The target is a bacterial YCII-related domain-containing protein.

Target sequence: MQYLLLCCFDEERWANLPESRRDEIMRQYGAWKQEITQSGQYRAGAKLQPTSSATTIRARHGKPTLTDGPFAETKEQLGGYHLIECQDLDEALAVARRIPTLDAGGVIEVRPLDPTM

Starting minibinder sequence: GKEEFEREFKELKKEFLKELRENNFSEEEIELAKRKLKEYEEEYKSGEEVNLIQFAFYLQLYFLWQ

Backbone model:
């Protein structure tokens, strides 16, 4: 069963961390990626550009409108994703818990893919 | 060993920097990548335990996420 890991973080908080702290976190992330790749669970992933590059499209009265920025105005914003293959949610949560951005105030939403699509 | 690390690291460095240039990264971003590569090489020379596979993933996650 496939799960999407939505990796979210506060862009300002991340930018204000010392470079050495960000570097340490990202090196631990490399170790995580090696583990999940070797276990055969990794499928895909991408880093997104900052929310400053986002465009939001909405329909109003049947007419699409565009606004700059993300559709959600939350403190943590989506910065990247991973697609993983796991047996169940418990296994997916165990994988996600080891992502080191959690130690720096990141959050991860774990969402199973709809198997009927 | 030392000779194997130096060969593999030299190849990683060349391939990674080529990929950054092919994806139109700025000179500033390329110089940052060169600094990270140099820092890693210095860790190896100082006798620290290093893992080249993990470092390759670190570079991808830090710069490319691929």
């Amino acid at each position: 069963m496939q799960y999407l890991l939505l990796c979210c973080f506060d862009e300002e908080r991340w930018a204000n961390l010392p470079e050495s702290r960000r570097d340490e976190i990202m090196r631990q992330y490399g170790a995580w990626k090696q583990e999940i790749t070797q276990s055969g669970q990794y499928r895909a992933g991408a880093k997104l550009q900052p929310t400053s590059s986002a465009t939001t499209i909405r329909a109003r009265h049947g007419k699409p409108t565009l606004t700059d920025g993300p559709f959600a105005e939350t403190k943590e914003q989506l910065g990247g994703y991973h697609l993983i293959e796991c047996q169940d949610l418990d296994e997916a949560l165990a994988v996600a818990r080891r992502i080191p951005t959690l130690d720096a105030g990141g959050v991860i939403e774990v969402r199973p893919l709809d198997p009927t699509m | 060993g030392k000779e194997e690390f130096e060969r593999e690291f030299k190849e990683l460095k060349k391939e990674f920097l080529k990929e950054l240039r092919e994806n139109n990264f700025s000179e500033e971003e390329i110089e940052l990548a060169k600094r990270k590569l140099k820092e890693y090489e210095e860790e190896y020379k100082s006798g620290e335990e290093v893992n080249l596979i993990q470092f390759a993933f670190y570079l991808q996650l830090y710069f490319l996420w691929q």

All structures and binding effects here are computed, and only experiments could confirm them.

## Design 1: W65G

The binder with W65G is predicted to underperform the reference, which is the starting sequence. The mutation strips a bulky side chain from the binder's C-terminal loop. Neither version can be placed reliably on the target, so contacts cannot explain the difference. The reference stays.

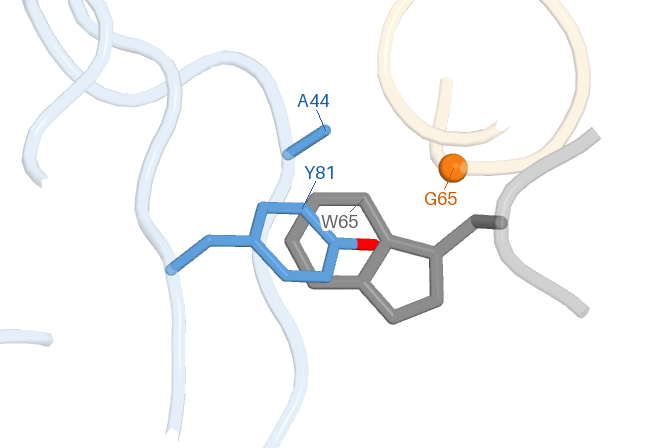
W65G near target Ala44 and Tyr81, with the old binder superimposed on the new pose, the old side chain gray, the new one orange and target residues blue. Dashes in these pictures mark polar contacts in a single prediction; the text goes by what most predictions agree on, which may be fewer bonds.

## Design 2: L61W+Y62K+W65G

Next is L61W+Y62K+W65G, and the result is a much tighter predicted binder than the reference. A well-defined complex appears. On binder helix 3, Trp61 nestles against target Met26, Tyr29, Ala46, Lys47 and His82, while Lys62 forms a salt bridge with target Asp23. Both hydrogen-bond to target Lys47 through backbone atoms, and Gly65 pairs its backbone with that of the same residue.

The large indole plausibly fills a site that leucine cannot, with lysine complementing the nearby acid. W65G did not help alone, but the individual contributions here are unresolved. All three mutations enter the reference.

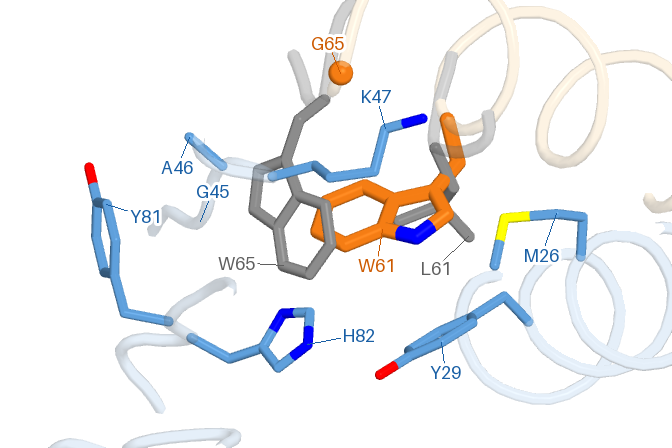
L61W and W65G with target Met26, Tyr29, Ala46, Lys47 and His82.

## Design 3: I53E+F57Y

I53E+F57Y seems to help predicted binding. On binder helix 3, Glu53 keeps isoleucine's contact with target Gln34 and adds a hydrogen bond to it. Tyr57 covers target Gly30, Lys33, Gln34 and Thr37, just as phenylalanine did. The new hydrogen bond may explain the gain, which comes despite binder Lys36 losing its salt bridge with target Glu19. Both mutations are carried forward.

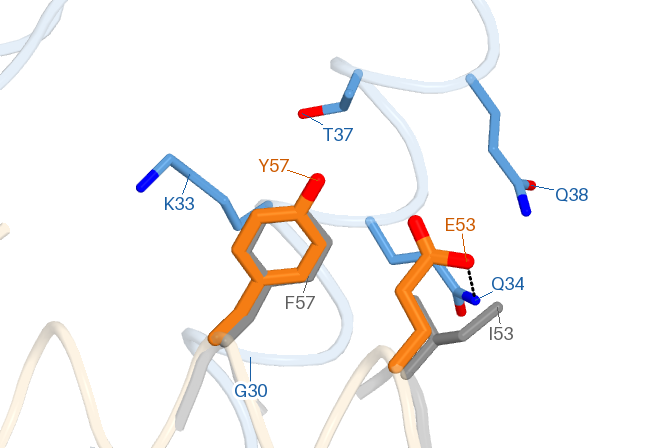
F57Y and I53E with target Gly30, Lys33, Gln34, Thr37 and Gln38.

## Design 4: N51Q+Y57Q+Q66R

For N51Q+Y57Q+Q66R, the predicted outcome is a large loss of affinity. The longer Gln51, in the loop before binder helix 3, loses asparagine's hydrogen bond to target Gln34, and Gln57 no longer reaches target Thr37. Terminal Arg66 keeps the backbone hydrogen bond to target Lys33.

Binder Glu53 and Gln54 also lose their bonds to target Gln34, and Gln54 leaves target Gly30. The unravelling of this polar network is a likely cause. The reference is unchanged.

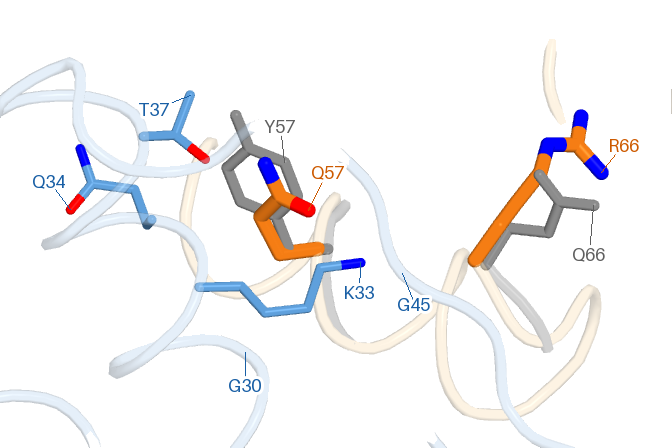
Y57Q and Q66R with target Gly30, Lys33, Gln34, Thr37 and Gly45.

## Design 5: Q66R

Q66R is evaluated alone, and the computed call is neutral. The binder's last residue gives up its backbone hydrogen bond to target Lys33 and only grazes that residue and target Gly45. The terminus appears to contribute little, which points to N51Q, Y57Q or both for the previous loss. Gln66 stays.

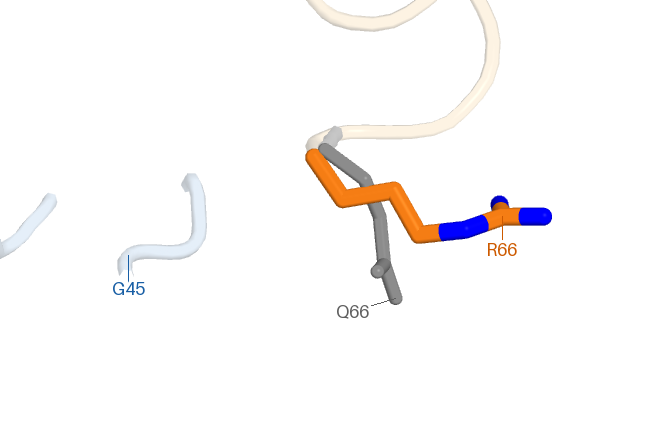
Q66R beside target Gly45.

## Design 6: L32Y

With L32Y, predicted binding improves. Leu32, on binder helix 2, has no lasting contact with the target, whereas tyrosine lies against target Glu19 and hydrogen-bonds to it. Binder Lys36 also regains its salt bridge with that glutamate, as binder Lys62 gives one up. Tyrosine's reach and hydroxyl donor probably suit the carboxylate. This design becomes the reference.

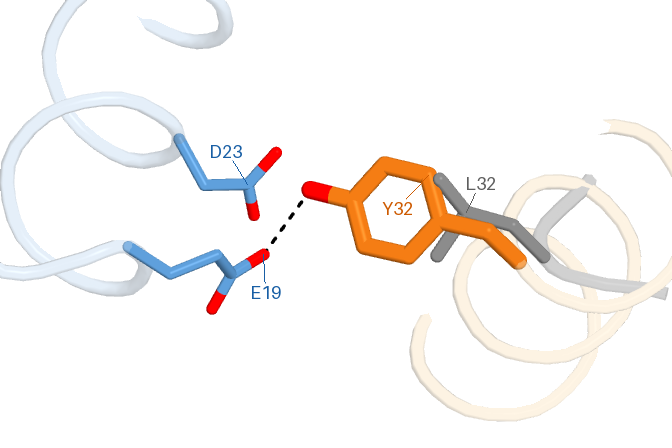
L32Y with target Glu19 and Asp23.

## Design 7: E43D

The binder with E43D is expected to underperform the reference. Glu43, on binder helix 2, forms a salt bridge with target Arg27. Aspartate has the same charge but is apparently too short to maintain it. Binder Glu39 takes over the pairing, while binder Phe55 loses contact with the arginine. Glu43 is retained.

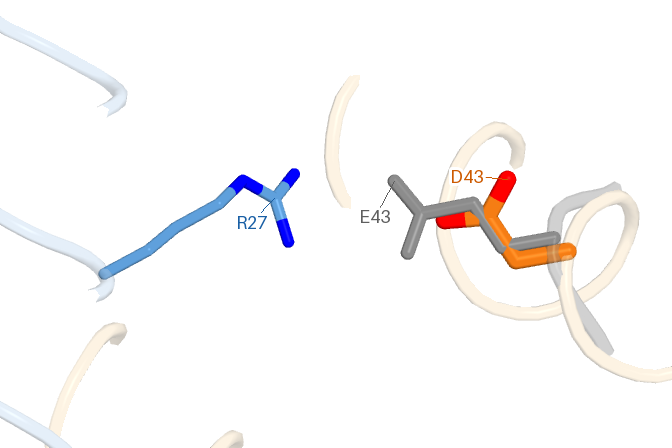
E43D beside target Arg27.

## Design 8: N51D+Y57F

Here the change is N51D+Y57F, and the modelled binder is about as tight as the reference. Asp51, the same length as asparagine, keeps the hydrogen bond to target Gln34. Phe57 covers the same target residues as tyrosine, suggesting that the ring matters more than the hydroxyl. Binder Glu53 gains a hydrogen bond to target Gln38, and binder Gln54 slips off target Gly30. Neither mutation is adopted.

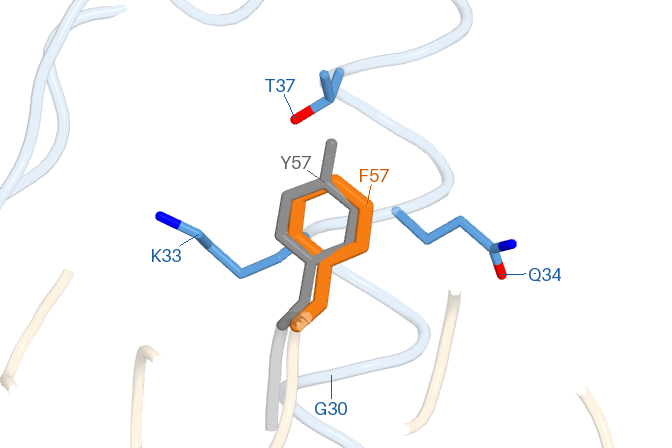
Y57F with target Gly30, Lys33, Gln34 and Thr37.

## Design 9: Y32F+Y58R

Y32F+Y58R seems to hurt predicted binding badly, and the binder's placement becomes uncertain. In the reference, Tyr58 on binder helix 3 hydrogen-bonds to target Asp23 and rests against target Asp23, Met26 and Arg27. Arginine removes that ring and may bring a positive charge close to Arg27. Phe32, meanwhile, lacks the hydroxyl for target Glu19. The two effects cannot be separated, and both tyrosines stay.

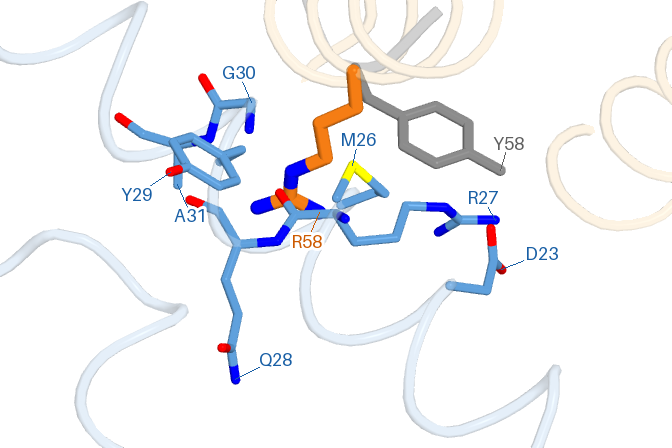
Y58R overlaid on the reference pose, with target Asp23, Met26, Arg27 and Gly30.

## Design 10: E53S+Y58K+K62Y

The predicted outcome for E53S+Y58K+K62Y is a steep loss of affinity, with no dependable binding mode. All three sit on binder helix 3. Ser53 may be too short for target Gln34, Lys58 lacks the ring that lay over target Met26 and Arg27, and Tyr62 cannot form a salt bridge with target Asp23. Any of these could contribute, and none is kept.

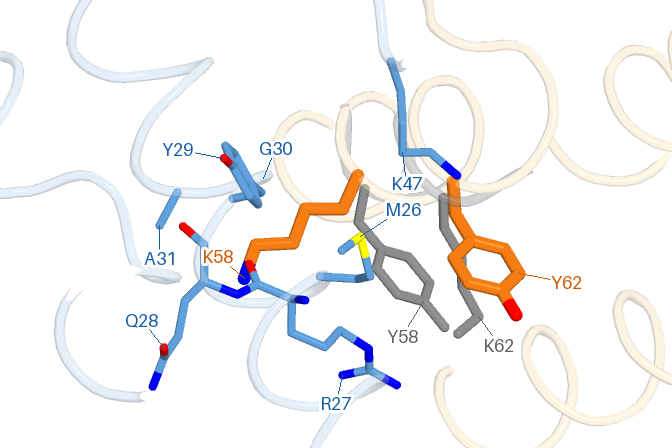
K62Y and Y58K overlaid on the reference pose, with target Met26, Arg27 and Lys47.

## Design 11: E15D+Y57F

E15D+Y57F is assessed next, and the predicted effect on binding is neutral. Position 15, on binder helix 1, stays out of the interface with either acid. Phe57 again preserves the contacts with target Gly30, Lys33, Gln34 and Thr37, though binder Gln54 loses touch with Gly30. The hydroxyl's apparent dispensability suggests that I53E drove the gain in design 3. The reference stands.

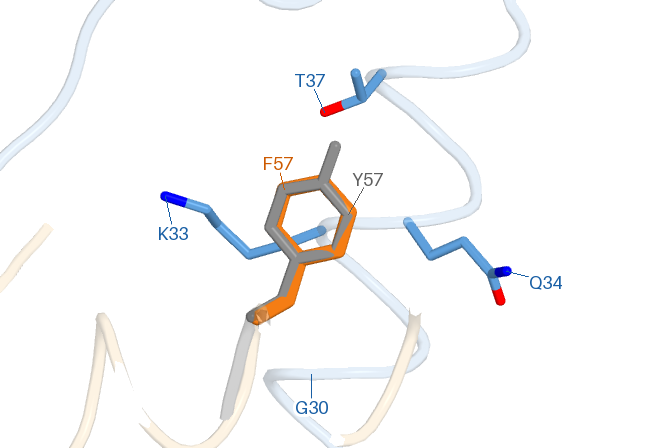
Y57F against target Gly30, Lys33, Gln34 and Thr37.

## Design 12: Y32D

With Y32D, modelled binding weakens. The short aspartate loses both the contact and the hydrogen bond with target Glu19, and its charge is probably ill suited to this acidic patch. Binder Lys62 picks up a salt bridge with that glutamate, but binder Lys36 no longer rests against target Asp23. Tyr32 remains.

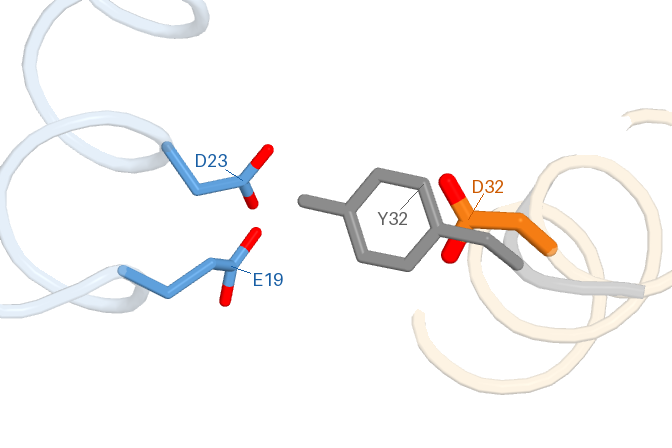
Y32D with target Glu19 and Asp23.

## Design 13: Y58W+W61F

The binder with Y58W+W61F is predicted to fall far short of the reference, and it finds no reliable position on the target. Both residues remain aromatic, but Trp58 is bulkier and lacks the hydroxyl for target Asp23. Phe61 may underfill the site around target Met26, Tyr29 and His82. Aromatic character alone seems insufficient for at least one of these positions. Both mutations are dropped.

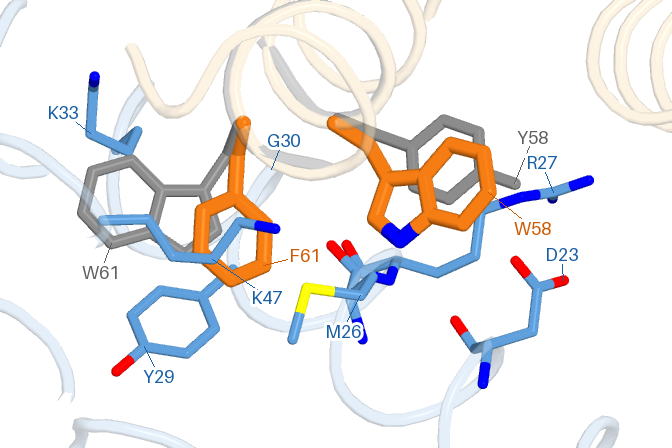
W61F and Y58W overlaid on the reference pose, with target Asp23, Met26, Arg27, Tyr29 and Lys47.

## Design 14: Y57N

The mutation under evaluation is Y57N, and it gives a looser predicted binder than the reference. Asn57 still touches target Gly30 and Lys33 but misses Gln34 and Thr37. Binder Asn51 and Gln54 also lose their hydrogen bonds to target Gln34. Taken with the glutamine and phenylalanine variants, this suggests that a ring at 57 both covers the target helix and steadies neighbouring polar contacts. Tyr57 is kept.

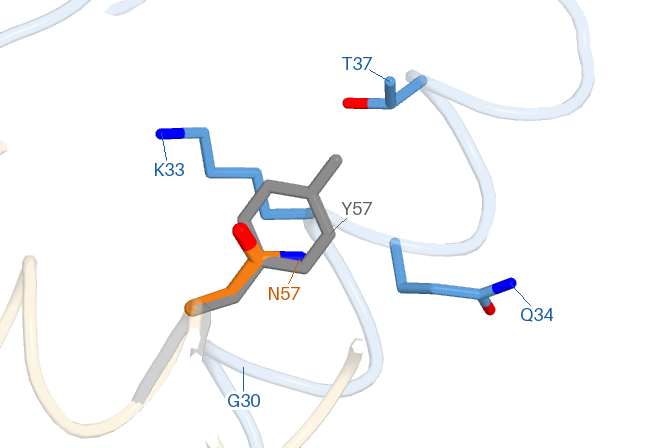
Y57N with target Gly30, Lys33, Gln34 and Thr37.

## Design 15: Y40D

Y40D seems to hurt computed binding severely, leaving no trustworthy model of the complex. Tyr40, on binder helix 2, only brushes target Arg27, so its direct contacts do not explain the loss. The ring may support the binder's own fold, or the new acid may be unwelcome near target Asp23. The reference is unchanged.

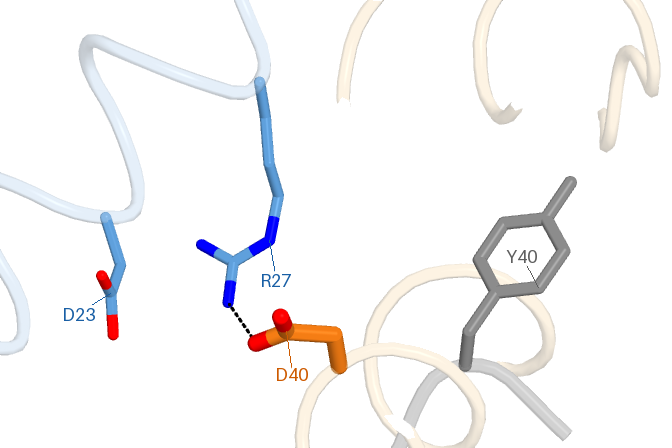
Y40D near target Asp23 and Arg27.

## Design 16: K62E

For K62E, the prediction is a large drop in affinity. The charge reversal removes the salt bridge with target Asp23 and the contact with target Met26, and binder Tyr32 and Gln54 come away from target Glu19 and Gly30, respectively. Glu62 keeps the backbone hydrogen bond to target Lys47 and adds a salt bridge there. Binder Arg35 pairs with target Glu19, and binder Glu53 bonds to target Gln38.

These new contacts do not compensate, suggesting that position 62 needs a positive partner for target Asp23. Lys62 stays.

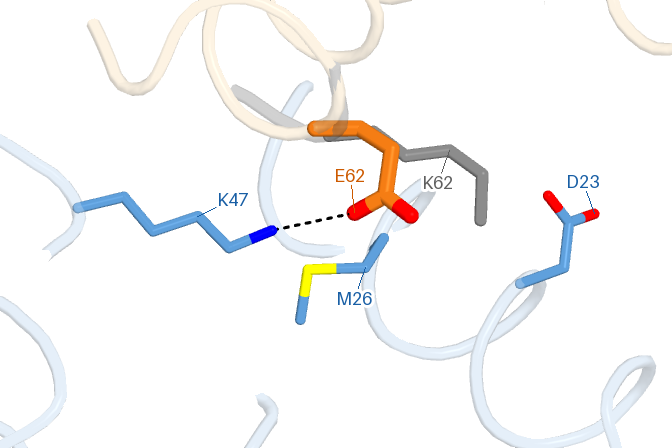
K62E with target Asp23, Met26 and Lys47.

## Design 17: Y32Q+Y57F+G65S

Y32Q+Y57F+G65S is evaluated for binding, and the computed call is strongly unfavorable, with the binder's position unresolved. Y57F has been tolerated before, so the other mutations are likelier causes. Gln32 lacks the ring that lay against target Glu19, and Ser65 may crowd or reshape the loop where glycine pairs with the backbone of target Lys47. None is adopted.

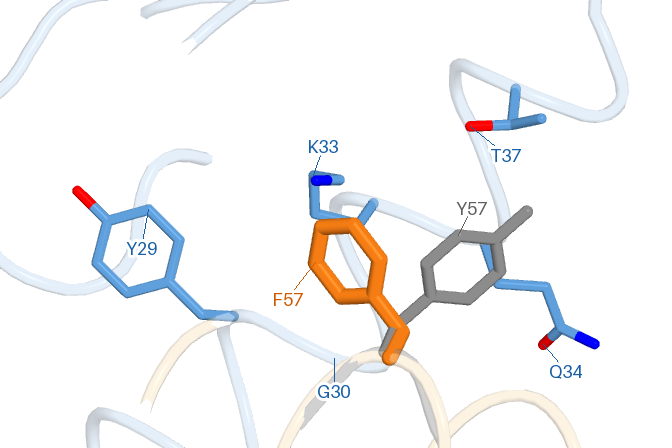
Y57F overlaid on the reference pose, with target Tyr29, Gly30, Lys33, Gln34 and Thr37.

## Design 18: Q54E+Y58F+W61Y

With Q54E+Y58F+W61Y, predicted binding weakens sharply and no convincing complex forms. On binder helix 3, Glu54 puts a charge where glutamine lay against target Gly30 and Ala31 and hydrogen-bonded to target Gln34. Phe58 loses the hydroxyl for target Asp23, and Tyr61 offers a smaller ring to the site around target Met26 and Tyr29. The loss cannot be assigned to any one of them, and the reference stands.

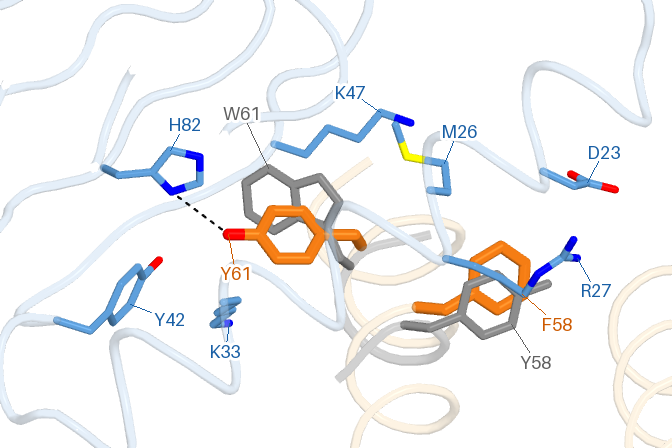
W61Y and Y58F with target Asp23, Met26, Arg27, Lys47 and His82.

## What the target wants

Design 6 is the best overall and is predicted to bind far better than the start, with a confidently modelled interface. It carries L32Y+I53E+F57Y+L61W+Y62K+W65G.

Final sequence: GKEEFEREFKELKKEFLKELRENNFSEEEIEYAKRKLKEYEEEYKSGEEVNLEQFAYYLQWKFLGQ

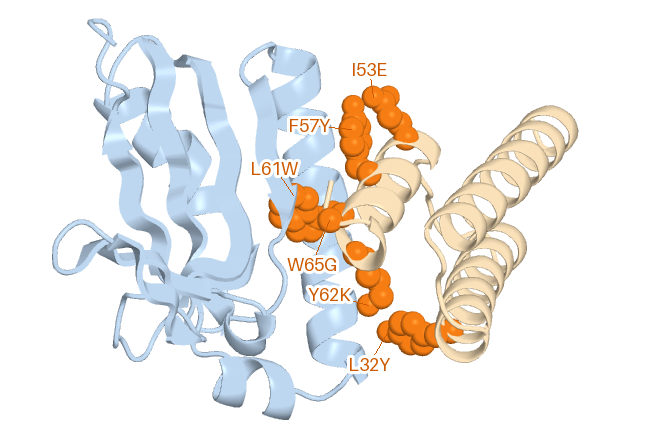
The final complex, with the target pale blue, the binder pale orange and side chains that differ from the start shown as orange spheres.

The predictions favor an interface built on binder helix 3. Trp61 occupies the site formed by target Met26, Tyr29, Ala46, Lys47 and His82, Tyr58 spans target Asp23, Met26 and Arg27, and Gly65 lies against the backbone of target Lys47. These three were changed only alongside other mutations, so their individual importance is inferred. Position 57 favors a ring, tyrosine or phenylalanine, over the target helix from Gly30 to Thr37.

Around this core, the predictions favor well-matched polar partners. Target Glu19 and Asp23 suit binder Tyr32, Lys36 and Lys62. Target Arg27 suits the reach of glutamate at 43. Target Gln34 takes hydrogen bonds from binder Glu53, Gln54 and either asparagine or aspartate at 51.

Binder positions 15 and 66 appear to tolerate the substitutions tried. The predictions argue against acids at 32, 40 or 62, a shorter acid at 43, and an amide in place of the ring at 57, and they advise caution in replacing Tyr58 or Trp61, even with other aromatics.